# Recognition of a WYL domain-containing protein by a minibinder

The target is a bacterial WYL domain-containing protein.

Target sequence: MSTYDTIRDAILKKQHIYATYQGHRREFCPHAIGMKNGKPQALFYQFGGTSSKGPLIVGADENWRCITISGLSDVTSCSGVWYSADNHSTAQRCVGEIDVQIEV

Starting binder sequence: MSEREEWRMIRELMEEAFREMEKELGKEAARRARRRVMEILRESPEARRKLLRSYRTVRAMVEGNEEEQKKIFKEYLIDQFKKVLKELSR

Predicted complex (target, then binder):
Amino acid sequence: MSTYDTIRDAILKKQHIYATYQGHRREFCPHAIGMKNGKPQALFYQFGGTSSKGPLIVGADENWRCITISGLSDVTSCSGVWYSADNHSTAQRCVGEIDVQIEV
Amino acid sequence: MSEREEWRMIRELMEEAFREMEKELGKEAARRARRRVMEILRESPEARRKLLRSYRTVRAMVEGNEEEQKKIFKEYLIDQFKKVLKELSR
Repeated sequence: MSTYDTIRDAILKKQHIYATYQGHRREFCPHAIGMKNGKPQALFYQFGGTSSKGPLIVGADENWRCITISGLSDVTSCSGVWYSADNHSTAQRCVGEIDVQIEV
Repeated sequence: MSEREEWRMIRELMEEAFREMEKELGKEAARRARRRVMEILRESPEARRKLLRSYRTVRAMVEGNEEEQKKIFKEYLIDQFKKVLKELSR
């Protein structure tokens, strides 16, 4: 199953995505996937792991991540507690042509 | 990045967004949108806070790619400015 299909299925099942991106192991709640400027791209809410940003505060507005799928590696999915933030609509420009997204 | 620098960038990106609106919708539409947007920001601390919060969200979500950060934020601005313009037409 492709990385795209794994993330797409996780969105539909409201499951976590665990992945490596830019040298950081990350724990995500995937919110949308589709195309942006001809590239497969996904919007994630990062609730765990590390990033180039400072410490994560769960629920914070600045935990959204807009990622071209090809930049992800070691992608797995699992069940868990869902995390999001109330500014999801601001982050939505990450995905131009949405395939699937979390119902809000 | 200091808040002063953030606002300098926001204002620059807003002017770019208005120029793009001018190309798309014409000079009069862009001028009306600009006037109303600037009035809202002058009069509403809440609107200013929301705009700064949105800028910070976009910067954070596109790690290590400043040009993509600017592009996505301009798209967001254009969307917001078009909503403002639509409200003026009612």

All structures and binding effects here are computed, not measured.

## Helix 3 and the adjoining loop

The first candidate changes the binder's methionine 61 to phenylalanine and glutamate 63 to aspartate. Met61, in helix 3, lies against the target's Trp64, Arg65, Cys66 and Ala91, with a backbone-to-backbone hydrogen bond to Cys66. Glu63, in the following loop, forms salt bridges with target Arg26 and Arg65, a hydrogen bond to Ser52 and a backbone hydrogen bond to Gln22.

Predicted binding is far weaker, and the starting design remains the incumbent. No reliable complex emerges, and the two mutations' effects cannot be separated.

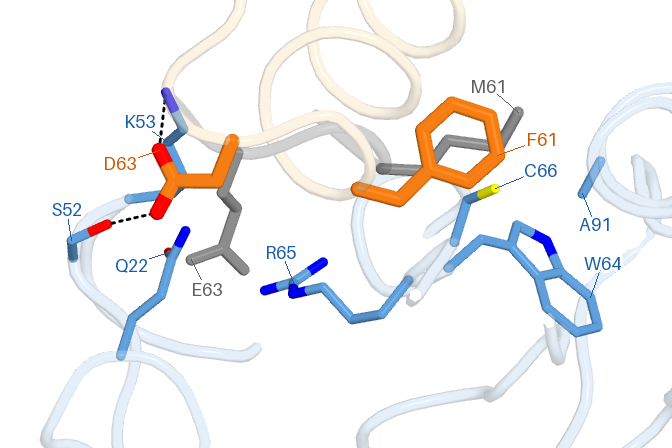
Methionine 61 to phenylalanine and glutamate 63 to aspartate, with old side chains gray, new ones orange, and target residues, including Gln22, Trp64 and Arg65, blue. These views use one predicted model apiece and draw its polar contacts as dashes; the text goes by what most predictions agree on, which may be fewer bonds.

The next candidate pairs methionine 61 to phenylalanine with alanine 60 to glutamine. Ala60 rests against target Lys53 and Glu62. Computed binding drops sharply, and the binder's placement is uncertain. Both side chains grow, so crowding is a possible cause.

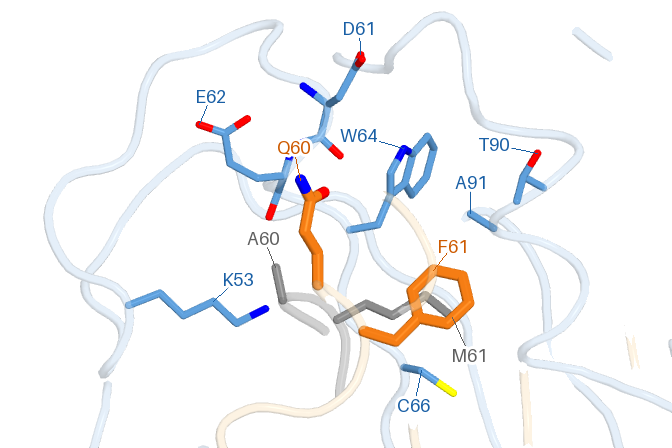
Alanine 60 to glutamine and methionine 61 to phenylalanine, near target Lys53, Glu62, Trp64 and Cys66.

## Along helices 3 and 4

In helix 4, glutamate 75 to alanine replaces a residue that forms salt bridges with target Lys36 and Arg93. The candidate comes out behind in the prediction. Ala75 still touches Arg93, and binder Glu68 pairs with Lys36, apparently without making up for the lost charge.

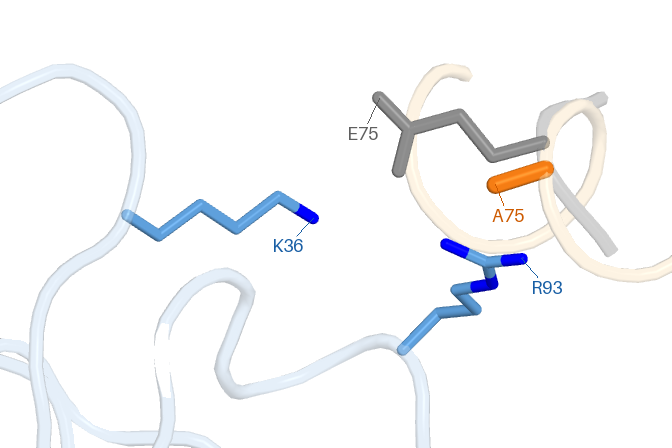
Glutamate 75 to alanine, beside target Lys36 and Arg93.

Threonine 57 to isoleucine alters a helix 3 residue that hydrogen-bonds to target Asn87 and leans on Thr90. Predicted affinity is higher, and this candidate becomes the incumbent. Ile57 settles against target Asp61 and Asn87, while binder Ala60 loosens its contact with target Glu62. The added nonpolar surface probably outweighs a hydrogen bond that water could also supply.

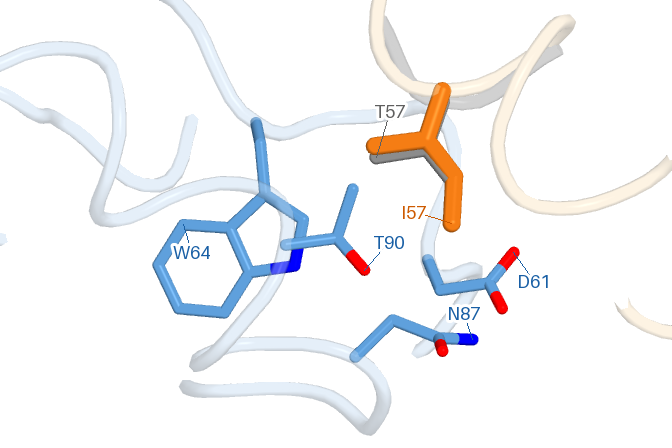
Threonine 57 to isoleucine, among target Asp61, Trp64, Asn87 and Thr90.

Valine 84 to isoleucine enlarges a helix 4 residue with no lasting target contact. Predicted binding is essentially unchanged, and the incumbent stays. Isoleucine finds no steady partner either.

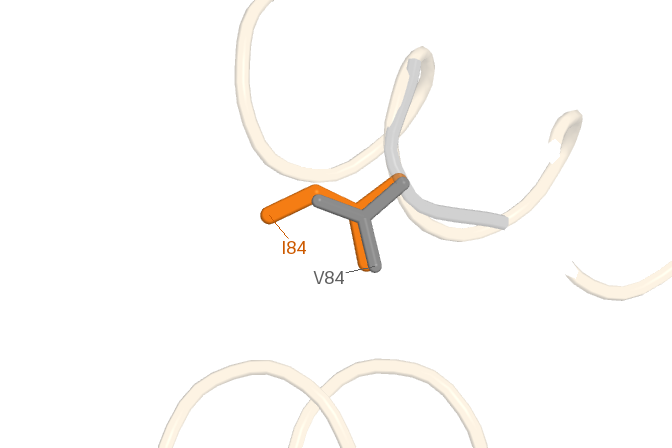
Valine 84 to isoleucine, with no target residue near enough to draw.

## Around the target's Arg65

Glutamate 63 to asparagine puts a shorter, neutral amide in place of the partner of target Arg26 and Arg65. Predicted affinity is much lower. The binder has no dependable placement, plausibly because an amide cannot form those salt bridges.

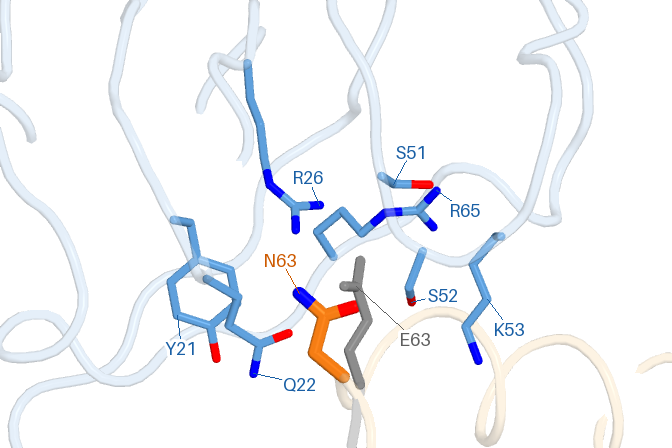
Glutamate 63 to asparagine, overlaid on the incumbent's pose near target Gln22, Arg26 and Arg65.

Methionine 61 to phenylalanine now comes alone, at the site lined by target Trp64, Arg65, Cys66 and Ala91. It falls far behind in the prediction. Phe61 keeps the backbone bond and most neighbors, exchanging Ala91 for Leu43 and Thr90. However, binder Ile57 shifts from target Asp61 and Asn87 to Glu62, binder Glu75 loses target Lys36, and binder Arg59 nears the similarly positive target Lys53. The rigid ring seems to displace the binder where flexible methionine fits.

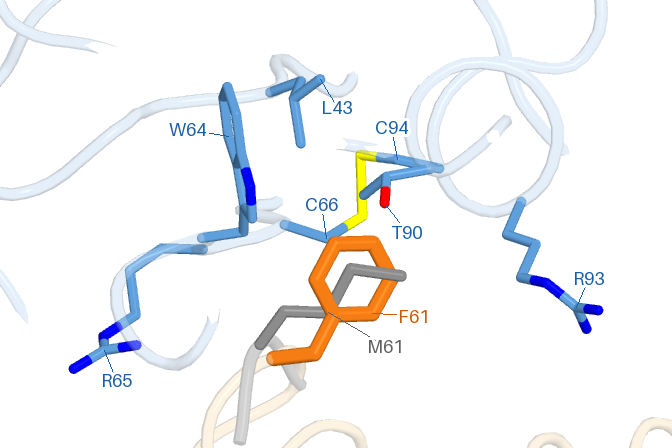
Methionine 61 to phenylalanine, among target Leu43, Trp64, Arg65, Cys66 and Thr90.

## Side chains on the binder's helices

Isoleucine 72 to valine shortens a helix 4 residue that grazes target Lys36, Cys66 and Arg93. Computed binding goes down. Valine brushes only Arg93, suggesting that even light contacts contribute here.

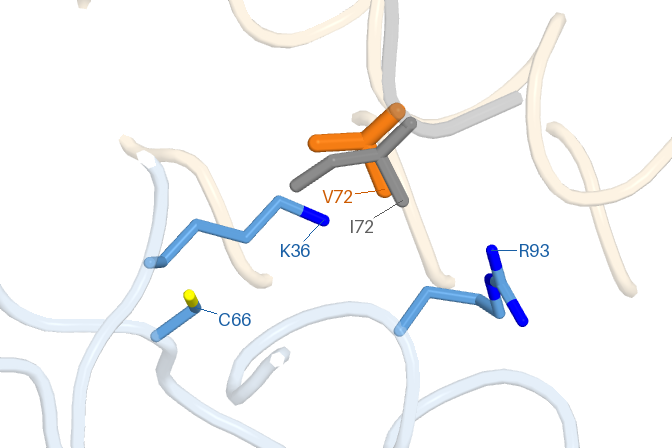
Isoleucine 72 to valine, near target Lys36, Cys66 and Arg93.

One helical turn away, glutamate 68 to aspartate trims a side chain in faint contact with target Lys36, Asn37 and Gln41. The prediction hardly moves, so Glu68 stays. Aspartate has no steady partner, implying that those contacts add little.

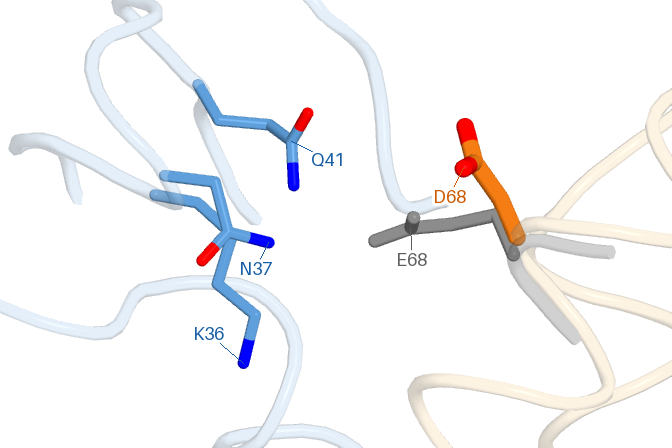
Glutamate 68 to aspartate, near target Lys36, Asn37 and Gln41.

Arginine 59 to isoleucine and alanine 60 to valine arrive together in helix 3. Both original residues skim target Lys53, and Ala60 also skims Glu62, Trp64 and Arg65. Predicted binding is weaker. Val60 presses on Lys53, while Ile59 only brushes it. Adjacent beta-branched residues may strain the helix, but the contacts do not explain the loss.

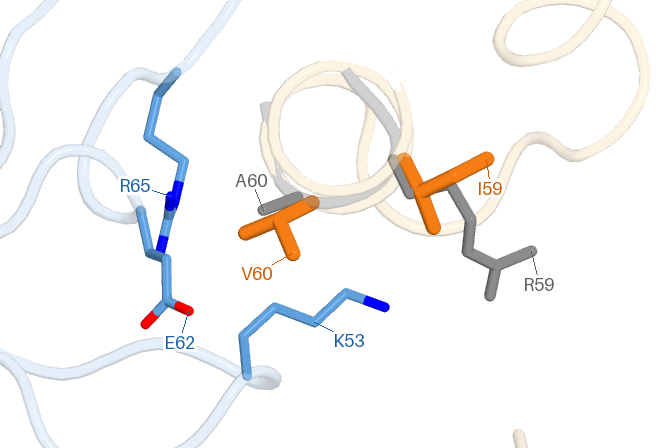
Arginine 59 to isoleucine and alanine 60 to valine, beside target Lys53, Glu62 and Arg65.

In helix 1, tryptophan 7 to arginine replaces a residue without persistent target contacts. Predicted affinity stays about level, and the mutation is not kept. Arginine likewise lies outside the interface.

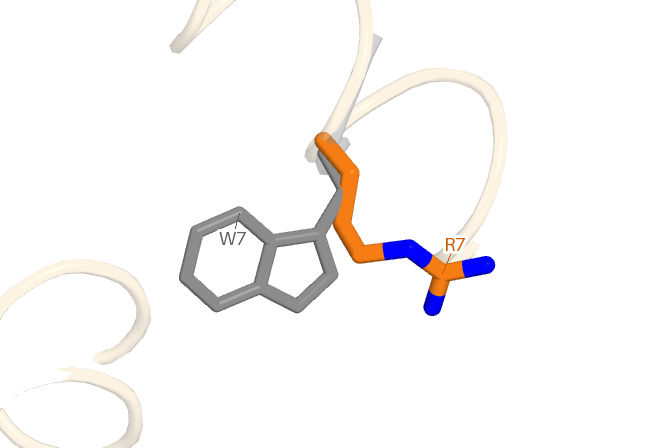
Tryptophan 7 to arginine, with no target residue within drawing range.

## The loop facing the target's Arg26

Glutamate 63 to tyrosine places an aromatic ring where the carboxylate meets target Arg26 and Arg65. Computed binding goes down steeply. Tyr63 lies against target Ser52 and Lys53, and binder Ala60 also closes on Lys53, but the glutamate's salt bridges and hydrogen bonds are gone. Packing appears to be a poor substitute for them.

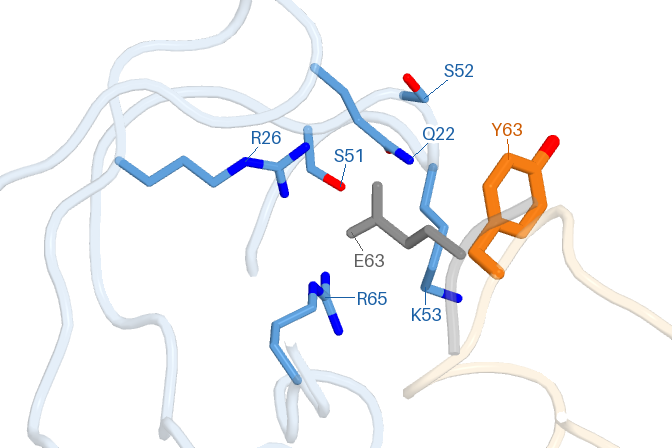
Glutamate 63 to tyrosine, among target Arg26, Ser52, Lys53 and Arg65.

Glutamate 63 to alanine cuts the same arginine-bound side chain to a methyl group. The candidate comes out far behind in the prediction. No trustworthy arrangement emerges, consistent with the loss of a polar anchor.

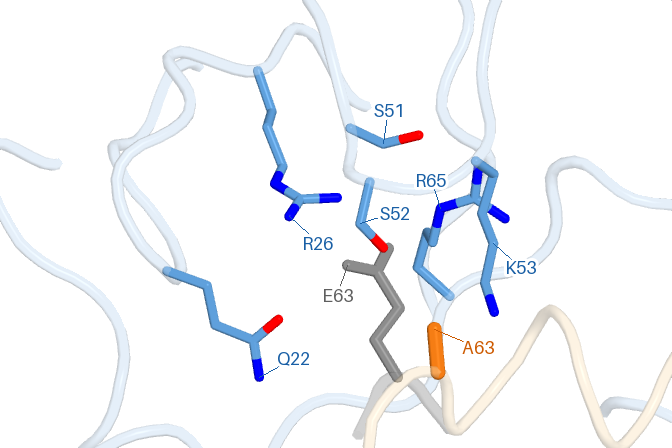
Glutamate 63 to alanine, overlaid on the incumbent's pose near target Arg26, Ser52 and Arg65.

Glutamate 63 to glutamine offers the target arginines a neutral group of nearly the same size. Predicted binding is much weaker, with the binder's position unresolved. Since glutamine preserves length and can hydrogen-bond, charge is probably what is missing.

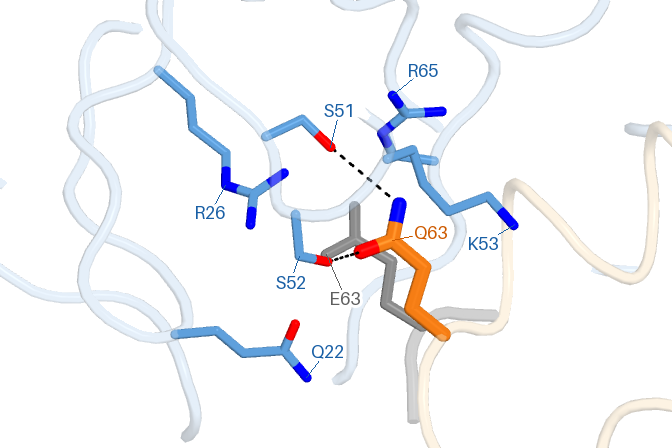
Glutamate 63 to glutamine, near target Gln22, Arg26, Ser52 and Arg65.

Glutamate 63 to arginine reverses the charge facing target Arg26 and Arg65. Predicted affinity is far lower, and the incumbent keeps Glu63. No convincing complex forms, and repulsion likely compounds the loss of the salt bridges.

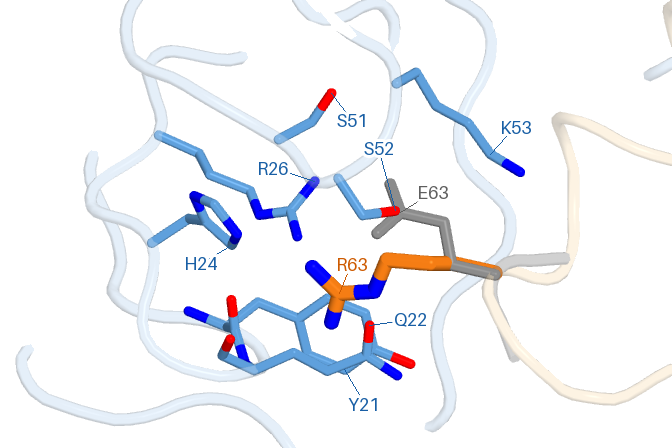
Glutamate 63 to arginine, overlaid on the incumbent's pose near target Gln22, His24, Arg26 and Lys53.

## The target's Thr90 and the binder's connecting loop

Tyrosine 76 to isoleucine changes a helix 4 residue that rests on target Thr90. Computed binding goes up, making this the incumbent. Ile76 lies against target Arg93, and binder Ile57 now meets Thr90, although binder Glu63 loses its hydrogen bond to target Ser52. The smaller aliphatic side chain may let both binder helices fit the target helix more snugly.

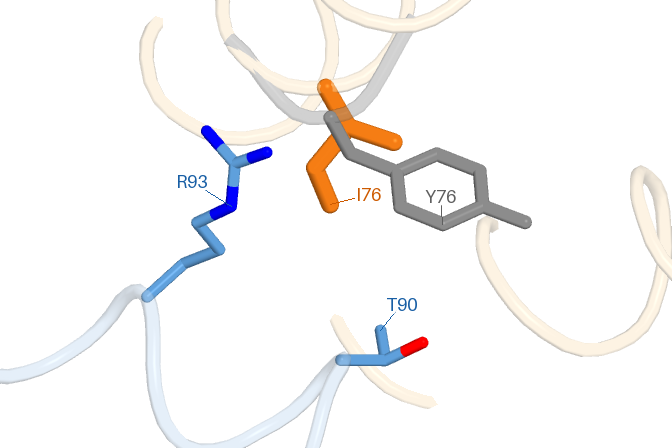
Tyrosine 76 to isoleucine, beside target Thr90 and Arg93.

Asparagine 65 to aspartate adds charge at a binder loop position with no stable target contact. Predicted binding is about the same, and Asn65 remains. Aspartate also goes without a regular partner.

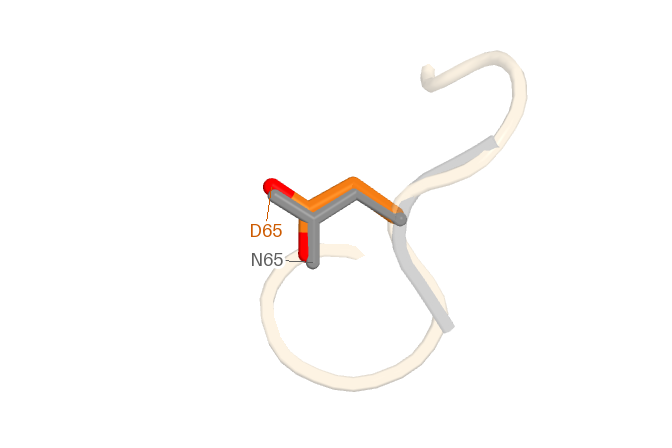
Asparagine 65 to aspartate, with no target residue close enough to show.

Valine 58 to isoleucine, in helix 3, accompanies lysine 71 to glutamate, in helix 4. Val58 just reaches target Thr90, and Lys71 grazes target Asn37. The pair comes out ahead in the prediction, and both are kept. Ile58 sits against Thr90, Glu71 has no consistent target contact, and binder Glu68 gains a hydrogen bond to target Gln41. Fuller packing or the altered charge could be responsible, since neither mutation is tested alone.

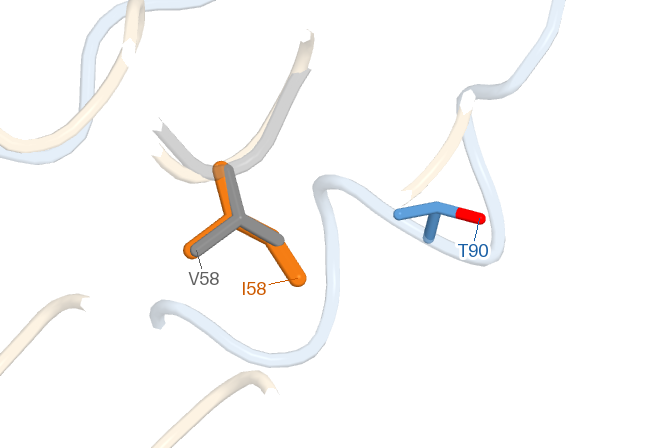
Valine 58 to isoleucine, beside target Thr90.

## The assembled interface

The best design carries Ile57, Ile58, Glu71 and Ile76. Its predicted binding is far stronger than the starting design's, and its interface is modelled with confidence.

Final binder sequence: MSEREEWRMIRELMEEAFREMEKELGKEAARRARRRVMEILRESPEARRKLLRSYRIIRAMVEGNEEEQKEIFKEILIDQFKKVLKELSR

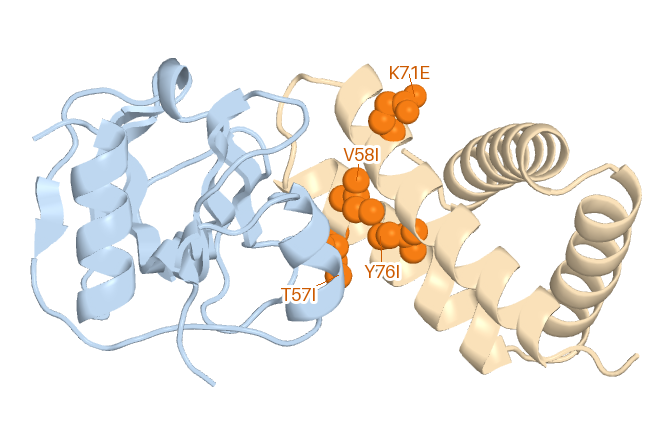
The final complex, with the target pale blue, the binder pale orange and side chains that differ from the start as orange spheres.

The predictions favor two anchors on the binder. One is glutamate at 63, whose charge complements target Arg26 and Arg65. The other is flexible methionine at 61, nestled among target Trp64, Arg65, Cys66, Ala91 and Cys94, with its backbone bonded to Cys66.

Around these, they favor aliphatic packing: isoleucine at 57 against target Asp61, Asn87 and Thr90, and at 72 and 76 against target Arg93. Isoleucine at 58 and glutamate at 71 are supported only as a pair. Glutamate at 75, facing target Lys36, is preferred to alanine. Binder Asp79 pairs with target Arg93, and binder Arg53 with target Asp61 and Glu62, though neither position is varied.

The predictions argue against neutral or positive residues at 63, phenylalanine at 61, shortening Ile72, and combining isoleucine at 59 with valine at 60. The mutations at 7, 65 and 84, which lack steady target contacts, make little computed difference.